Biochemist: What surface does this antibody Fv cover on its target, an acyl carrier protein from Paracoccaceae?

The target sequence is MLSAESIAELFSSVLGLDCDPDDSFFDLGGDSLSAVTLMTRLSALAGQPLPVSLLLDCQSPAELAAYLRSAPQVAGV

The starting design is VH: EVKLEESGGGLVQPGGSMKLSCAASGFPFSRYIMDWVRQSPEKGLEWVAEIPPKALGGAIHYAESVKGRFTVSRDDSKSSVYLQMNSLRAEDTGIYYCSGRPFRYWGQGTLVTVSA VL: QVVLTQSPGIMSASPGEKVTITCSASSSVFKMYWFQQKPGTSPKLWIYSTKKLASGVPARFRGSGSGTSYSLTISRMEAEDAATYYCQQRSSFTGTFGGGTKLEIK

Here is the predicted structure of the unmutated complex.
């Protein structure tokens, strides 16, 4: 499973600044274009589609990691 | 240069309605979450509502004190956000600001006075 | 809903004095944000993500804290620092603000 720390590294890559696991994407200056970039990459890493609107509800790496731990996996075909 | 300008405030009786507007320029408005925040001497700063960009989807959120009475909307072609206020109460009196997340961009505010 | 309590409500400080303003949360929050407001103007983002200074904020300002206890510190008070300071938390969906601390110069 993806950790909050590994998701924070992804935030840092997309935003171009150092992000902690409890930093909100939008509080660090994320916008809708960078949000789409982030969630496309996170979906690939998580191995499942994640809607970009999820970021509005789970704005930090810690919140996203907790969501991924508790969310049912889409079964492989 | 970023600019936010609120308008539409004034005096209104309790139970009345009023619509506030906020015109934005100098940044890519359609990409940003926009918020309304109000300020009064008794309560200080109080968040009122948020509206996310269309590209992100997601829900519009309201403070409990205004839910059911206030409606936020946006028109990205005019770089504008609106706050429709119905069933106004004395406690809604204050200066209303619009702000772009992460709250770095604030207007000068428009005064709403709800008084008989 | 998280309630933020700022202390003190009003304080005065002499030039050069160290100032500490506190913000207590009714339940644990991840990050604290601080705004400066002078009379007749809108609030300005001052400190974000607990410790990070907004652009143009003097280095004498410092943010610190975690959990339920956060603070804004001015190492040496200057006359231009006289203002009202608000803390804000942004957990989940909505932000809430503290009641403000009015800082006056002696």

Structural biologist: An acidic loop carrying Asp18, Asp20, Asp22 and Asp23, the helical turn of Phe26, Asp27 and Leu28, and patches around Ser32 and Leu56. Binder residues are marked HC or LC for heavy or light chain; all others are the target's. Numbering is sequential along each chain. Every structure and binding verdict here is computed, with nothing measured.

Biochemist: Take HC Gly58→Arg with LC Tyr33→Val. The glycine grazes target Ser53 and Leu56, and the tyrosine packs against and hydrogen-bonds to Asp27. Is this a gain-of-binding mutant?

Structural biologist: No, it is predicted to lose binding relative to the starting design, our reference. It has no reliable pose, and either swap could be responsible.

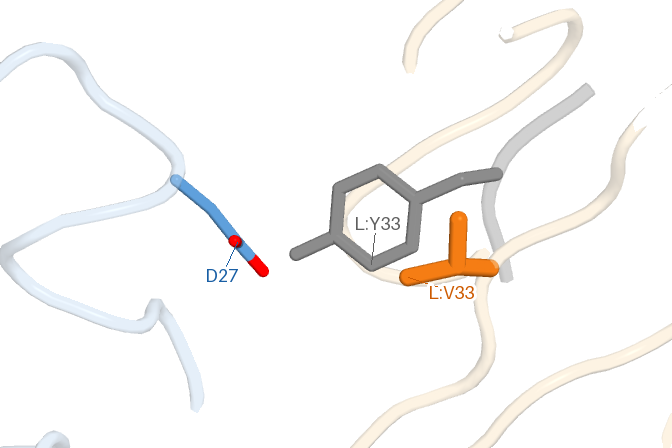
LC Tyr33→Val beside target Asp27, with the old side chain gray, the new one orange and target residues blue. Throughout, dashed lines are the polar contacts of just the one model drawn; the text goes by what most predictions agree on, which may be fewer bonds.

Biochemist: What do HC Pro52→Phe and LC Lys31→Glu do to complex formation? The proline rests on target Leu56, while the lysine forms salt bridges with Asp20, Asp22 and Asp23.

Structural biologist: It is predicted to be disfavoured, with no dependable pose. Glutamate facing those aspartates would plausibly be repelled, though neither swap is isolated.

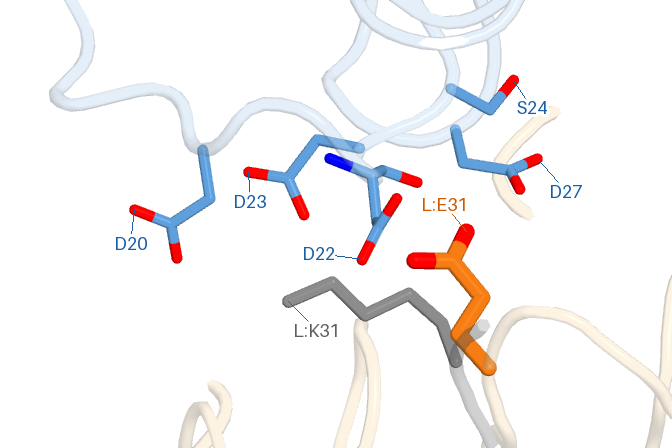
LC Lys31→Glu with target Asp20, Asp22, Asp23 and Asp27.

Biochemist: HC Arg31, in CDR-H1, packs against target Asp31 and Leu33, forms a salt bridge with Asp31 and makes a backbone hydrogen bond with Ser32. Would HC Arg31→Lys be preferred?

Structural biologist: No, the reference is predicted to bind better, and the mutant's placement is uncertain. Positive charge alone apparently cannot replace arginine here.

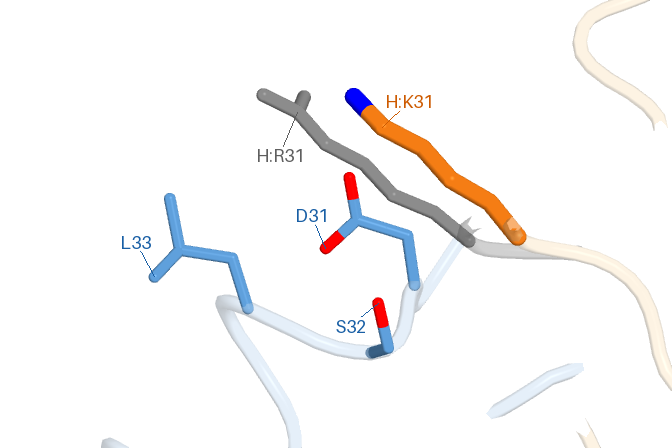
HC Arg31→Lys with target Asp31, Ser32 and Leu33.

Biochemist: What follows from HC Arg101→Tyr plus LC Lys31→Trp? The arginine brushes target Phe26 and Asp27, and the lysine holds the three loop aspartates.

Structural biologist: Predicted binding weakens, and no clear pose emerges. Removing two positive charges probably suits this acidic surface poorly, but their shares cannot be separated.

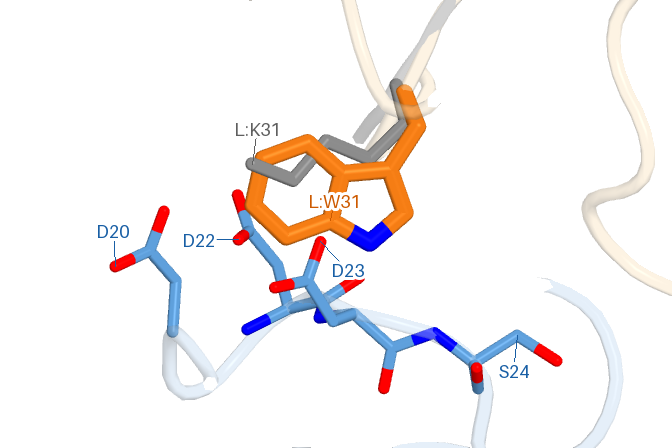
LC Lys31→Trp, laid onto the reference pose, with target Asp20, Asp22, Asp23 and Ser24.

Biochemist: Does HC Arg31→Leu with LC Phe93→Thr gain binding? That changes the arginine by target Asp31 and a ring lying against Asp57.

Structural biologist: No, a loss is predicted, without a trustworthy pose. Leucine cannot form a salt bridge and threonine offers less packing surface, so either might contribute.

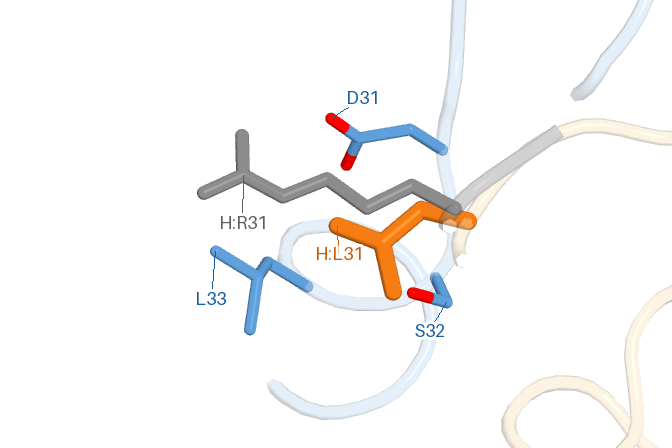
HC Arg31→Leu, laid onto the reference pose, with target Asp31, Ser32 and Leu33.

Biochemist: How does HC Gly58→Lys alone affect complex formation, at that light contact with target Ser53 and Leu56?

Structural biologist: It is predicted to be disfavoured, with the docking unresolved. CDR-H2 may need glycine's small size or backbone freedom.

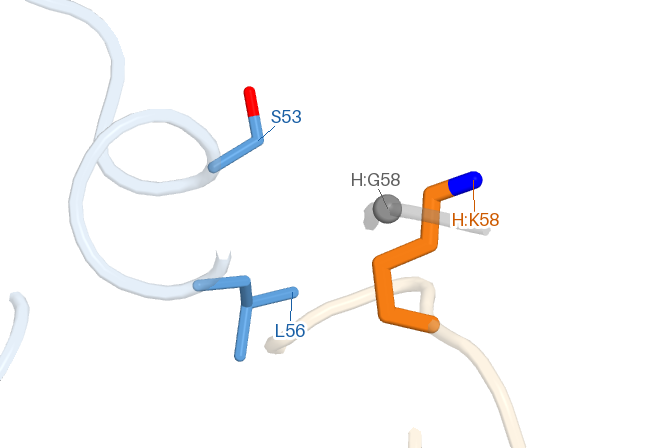
HC Gly58→Lys with target Ser53 and Leu56.

Biochemist: HC Leu56 nestles against target Phe26, Ser32 and Leu56. Would HC Leu56→Phe engage the target better?

Structural biologist: No, the prediction favours the reference and gives the mutant no firm pose. Phenylalanine is also hydrophobic, so its shape may be the problem.

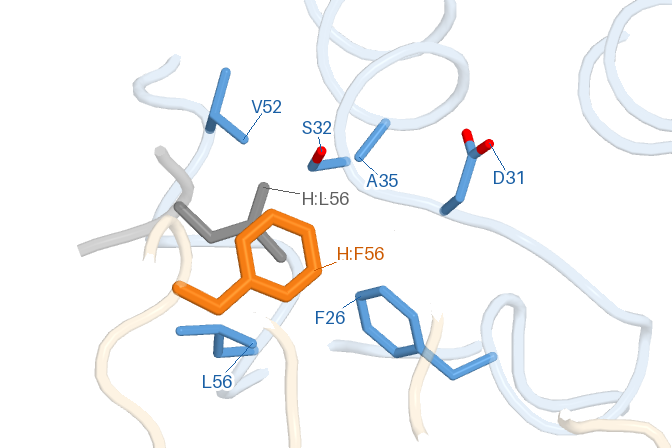
HC Leu56→Phe with target Phe26, Ser32, Val52 and Leu56.

Biochemist: What is the consequence of HC Gly58→Ala with HC Pro102→Ser? The glycine skims target Ser53 and Leu56, and the CDR-H3 proline sits against Asp27.

Structural biologist: Computed binding becomes weaker, and the pose is unreliable. Both swaps could alter loop conformation, so neither can be singled out.

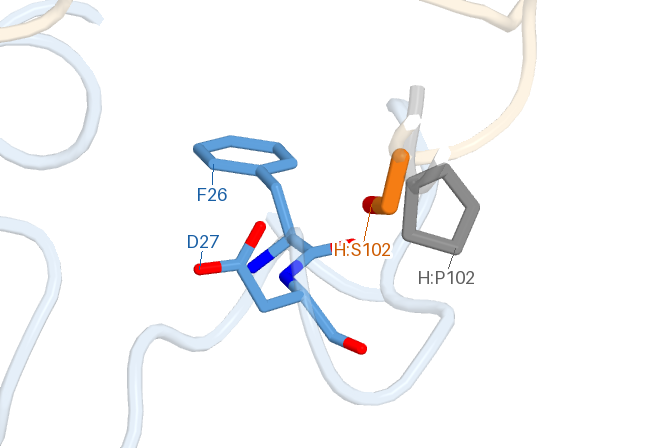
HC Pro102→Ser, laid onto the reference pose, with target Phe26 and Asp27.

Biochemist: Should HC Leu56→Thr with LC Phe93→Met count as a gain? These alter the packing around target Phe26 and at Asp57, respectively.

Structural biologist: No, the model predicts a loss and cannot place the binder convincingly. Short, polar threonine may suit the hydrophobic patch poorly, though methionine could also matter.

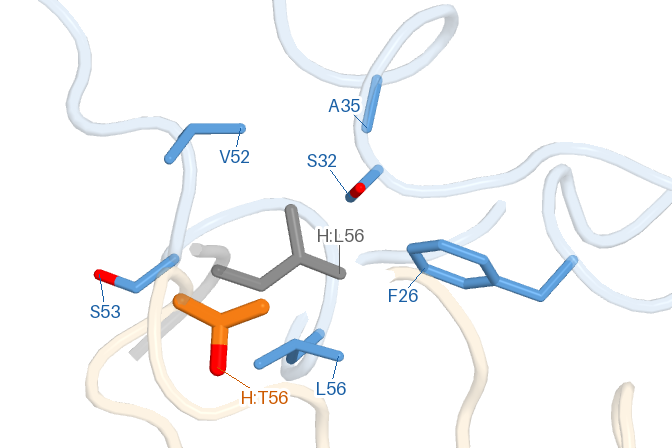
HC Leu56→Thr, laid onto the reference pose, with target Phe26, Ser32, Val52 and Leu56.

Biochemist: Predict complex formation for HC Gly58→Tyr with LC Arg90→Asn. The glycine is at the edge of target Leu56, and the arginine has a salt bridge with Asp27.

Structural biologist: It is expected to be disfavoured, with no settled pose. Added bulk in CDR-H2 and lost charge beside Asp27 are both plausible causes.

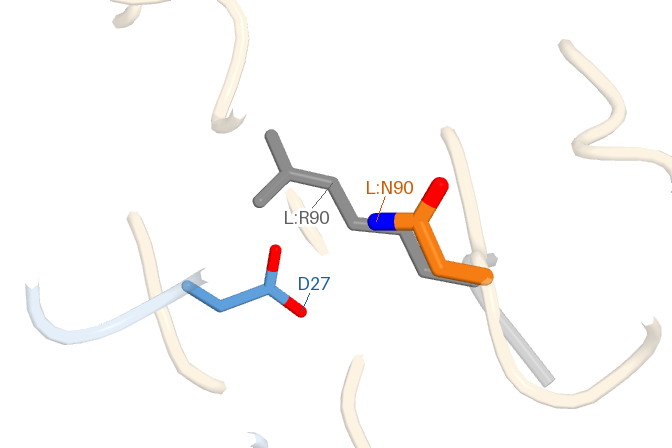
LC Arg90→Asn, laid onto the reference pose, with target Asp27.

Biochemist: Would HC Leu56→Val be preferred at that contact with target Phe26, Ser32 and Leu56?

Structural biologist: No, the reference is modelled to bind better, and the mutant's pose is doubtful. Larger and smaller replacements both lose, suggesting that leucine's reach and shape fit this patch.

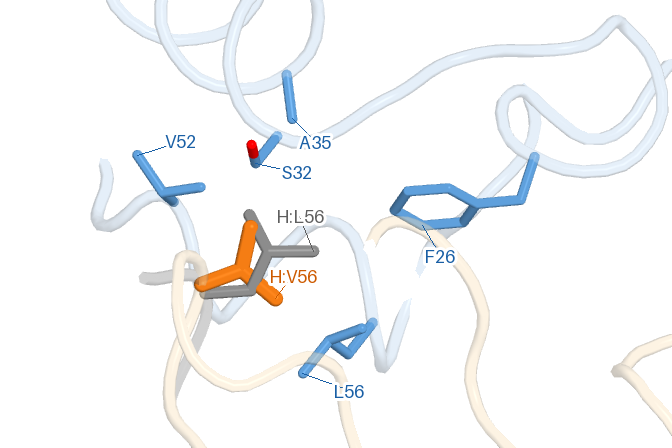
HC Leu56→Val with target Phe26, Ser32, Val52 and Leu56.

Biochemist: LC Phe30, in CDR-L1, makes only glancing contact with target Asp22. What does LC Phe30→Lys do to binding?

Structural biologist: Predicted binding becomes much stronger, making this the new reference. The lysine packs against Asp22, and HC Pro53 now meets target Ser32. No salt bridge appears for the new lysine, but its charge probably suits the acidic loop better than an aromatic ring.

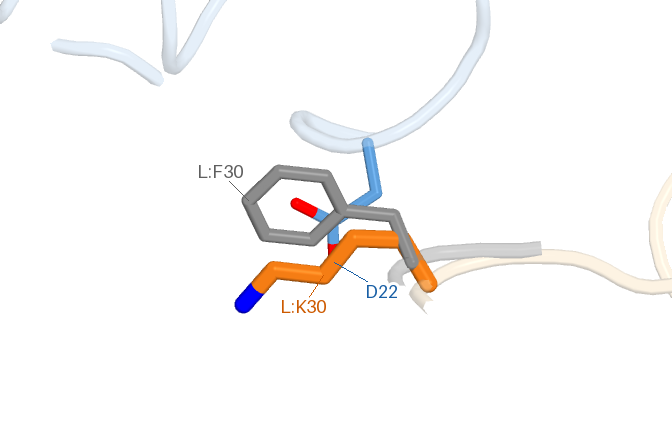
LC Phe30→Lys with target Asp22.

Biochemist: On that background, is HC Pro52→Phe with HC Pro102→Ala a gain? The first proline touches target Leu56, and the second Asp27 and Gly29.

Structural biologist: Yes, it is predicted to gain binding and becomes the reference. The phenylalanine reaches both Phe26 and Leu56 of the target, while the alanine only brushes its site. HC Arg104 gains a hydrogen bond to the Leu28 backbone, LC Lys31 bridges to Asp22, and LC Lys52 packs against Asp18. Meanwhile HC Arg31 loses its salt bridge, and HC Leu56 leaves target Val52 and Leu56.

Better hydrophobic filling or a more flexible CDR-H3 could explain the gain. The same phenylalanine appears in the losing LC Lys31→Glu mutant, so its value may depend on context.

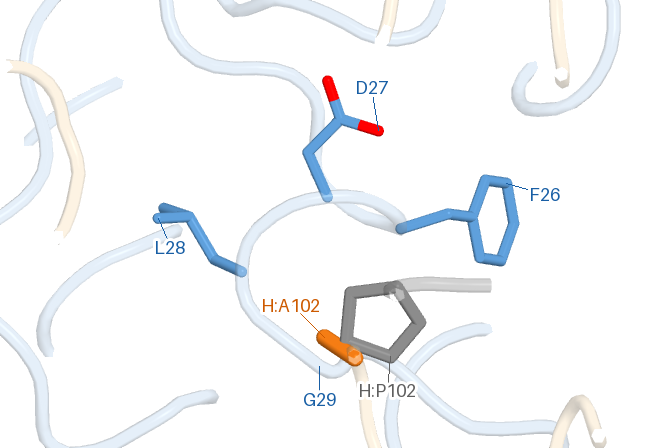
HC Pro102→Ala with target Phe26, Asp27, Leu28 and Gly29.

Biochemist: How do HC Ala55→Ser and LC Ser49→Asn affect complex formation? The alanine grazes target Ser32, and the serine hydrogen-bonds to Asp23.

Structural biologist: It is predicted to be strongly disfavoured, even though the new serine hydrogen-bonds to Ser32 and the asparagine keeps the Asp23 bond. HC Arg104 shifts its backbone partner from Leu28 to Asp27, and LC Tyr48 loses Leu28. LC Arg90 trades its bond to the Asp27 backbone for a salt bridge, and HC Ala102 packs against Asp27. Losing the hold on Leu28 may outweigh the additions, though which swap causes it is unclear.

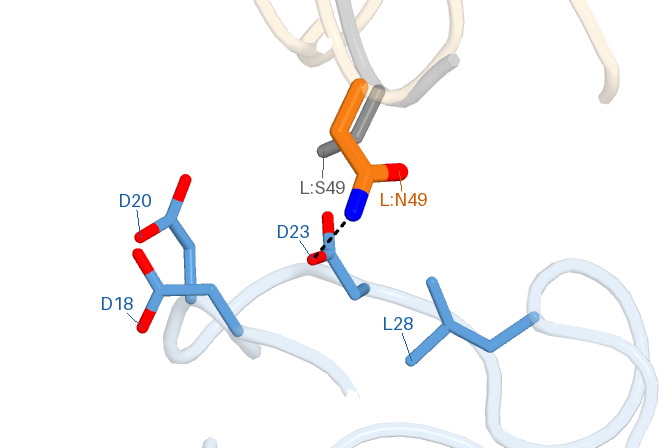
LC Ser49→Asn with target Asp18, Asp20, Asp23 and Leu28.

Biochemist: HC Arg31 now has only its packing against target Asp31 and Leu33 and its backbone bond with Ser32. Would HC Arg31→Leu alone be preferred?

Structural biologist: No, the reference is predicted to bind better. Leucine keeps all those contacts, so they don't explain the loss. Since lysine also loses, something particular to arginine seems useful.

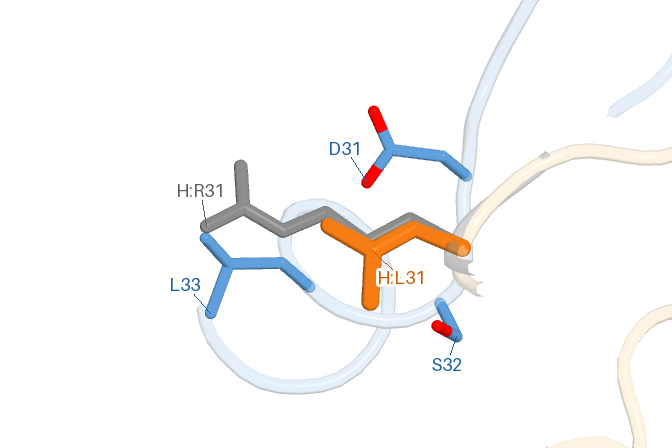
HC Arg31→Leu with target Asp31, Ser32 and Leu33.

Biochemist: What consequence do LC Ser92→Lys and LC Gly95→Lys have? Neither CDR-L3 position touches the target consistently.

Structural biologist: Predicted binding strengthens, and this becomes the reference. LC Lys92 just brushes target Leu56, Asp57 and Gln59, while LC Lys95 makes no lasting contact. Longer-range attraction to the acidic target is a reasonable inference, with neither lysine credited alone.

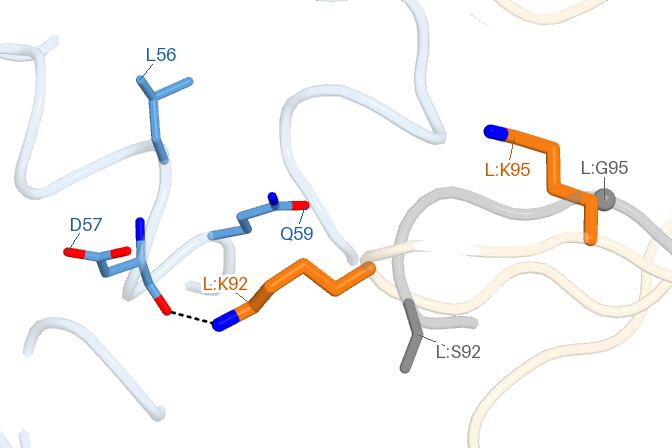
LC Ser92→Lys and LC Gly95→Lys with target Leu56, Asp57 and Gln59.

Biochemist: LC Tyr33 now only skims target Asp27. Is LC Tyr33→Phe a gain-of-binding swap?

Structural biologist: No, it is predicted to be about neutral, so the reference stays. Phenylalanine makes the same faint contact, suggesting the hydroxyl is dispensable in this background.

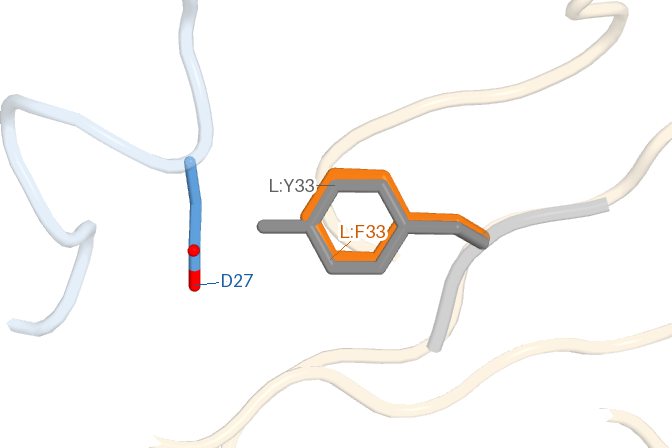
LC Tyr33→Phe with target Asp27.

Biochemist: LC Arg90 packs against target Asp27 and hydrogen-bonds to its backbone. What does LC Arg90→Lys do to complex formation?

Structural biologist: It is predicted to leave it essentially unaffected, and the reference stands. Lysine preserves both contacts, so either long, positive side chain seems to serve.

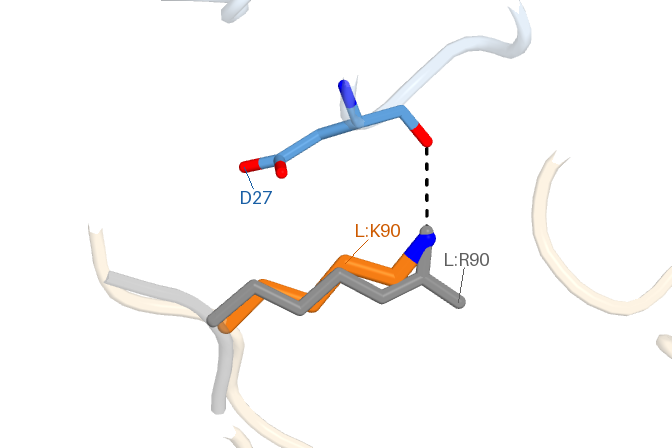
LC Arg90→Lys with target Asp27.

Biochemist: Which design comes out best overall?

Structural biologist: The one carrying HC Pro52→Phe, HC Pro102→Ala, LC Phe30→Lys, LC Ser92→Lys and LC Gly95→Lys. It has a confidently modelled interface and is predicted to bind far better than the start.

Its sequence is VH: EVKLEESGGGLVQPGGSMKLSCAASGFPFSRYIMDWVRQSPEKGLEWVAEIFPKALGGAIHYAESVKGRFTVSRDDSKSSVYLQMNSLRAEDTGIYYCSGRAFRYWGQGTLVTVSA VL: QVVLTQSPGIMSASPGEKVTITCSASSSVKKMYWFQQKPGTSPKLWIYSTKKLASGVPARFRGSGSGTSYSLTISRMEAEDAATYYCQQRSKFTKTFGGGTKLEIK

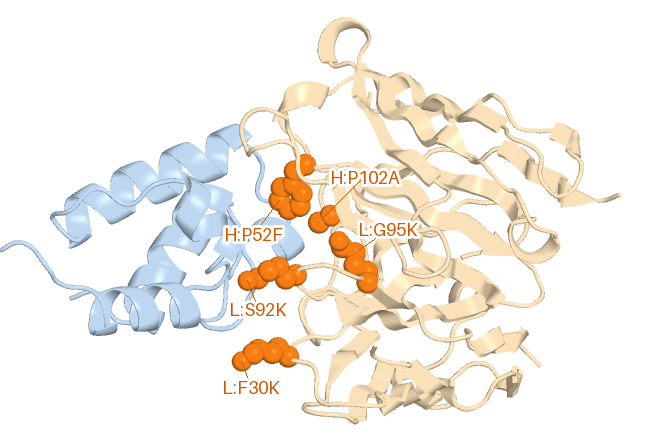
The final complex, with the target pale blue, the binder pale orange and side chains that differ from the start as orange spheres.

Biochemist: So what does this target want from a binder?

Structural biologist: The predictions favour positive charge facing its acidic loop: lysines at LC 30, 31 and 52, with LC Ser49 hydrogen-bonding to Asp23. The lysine pair at LC 92 and 95 appears to help from the periphery. Target Asp27 takes arginine or lysine at LC 90, with either tyrosine or phenylalanine at LC 33, while HC Arg104 and LC Tyr48 hold Leu28. Target Phe26 is covered by hydrophobic HC Ile33, Phe52 and Leu56, with the phenylalanine arriving alongside HC Ala102. By target Asp31 and Leu33, arginine is favoured at HC 31.

The predictions argue against replacing HC Arg31, Leu56 or Gly58, even with similar residues. Less certainly, because the evidence comes from paired swaps, they discourage removing positive charge near the aspartates or adding hydrogen bonds at the expense of the hold on Leu28.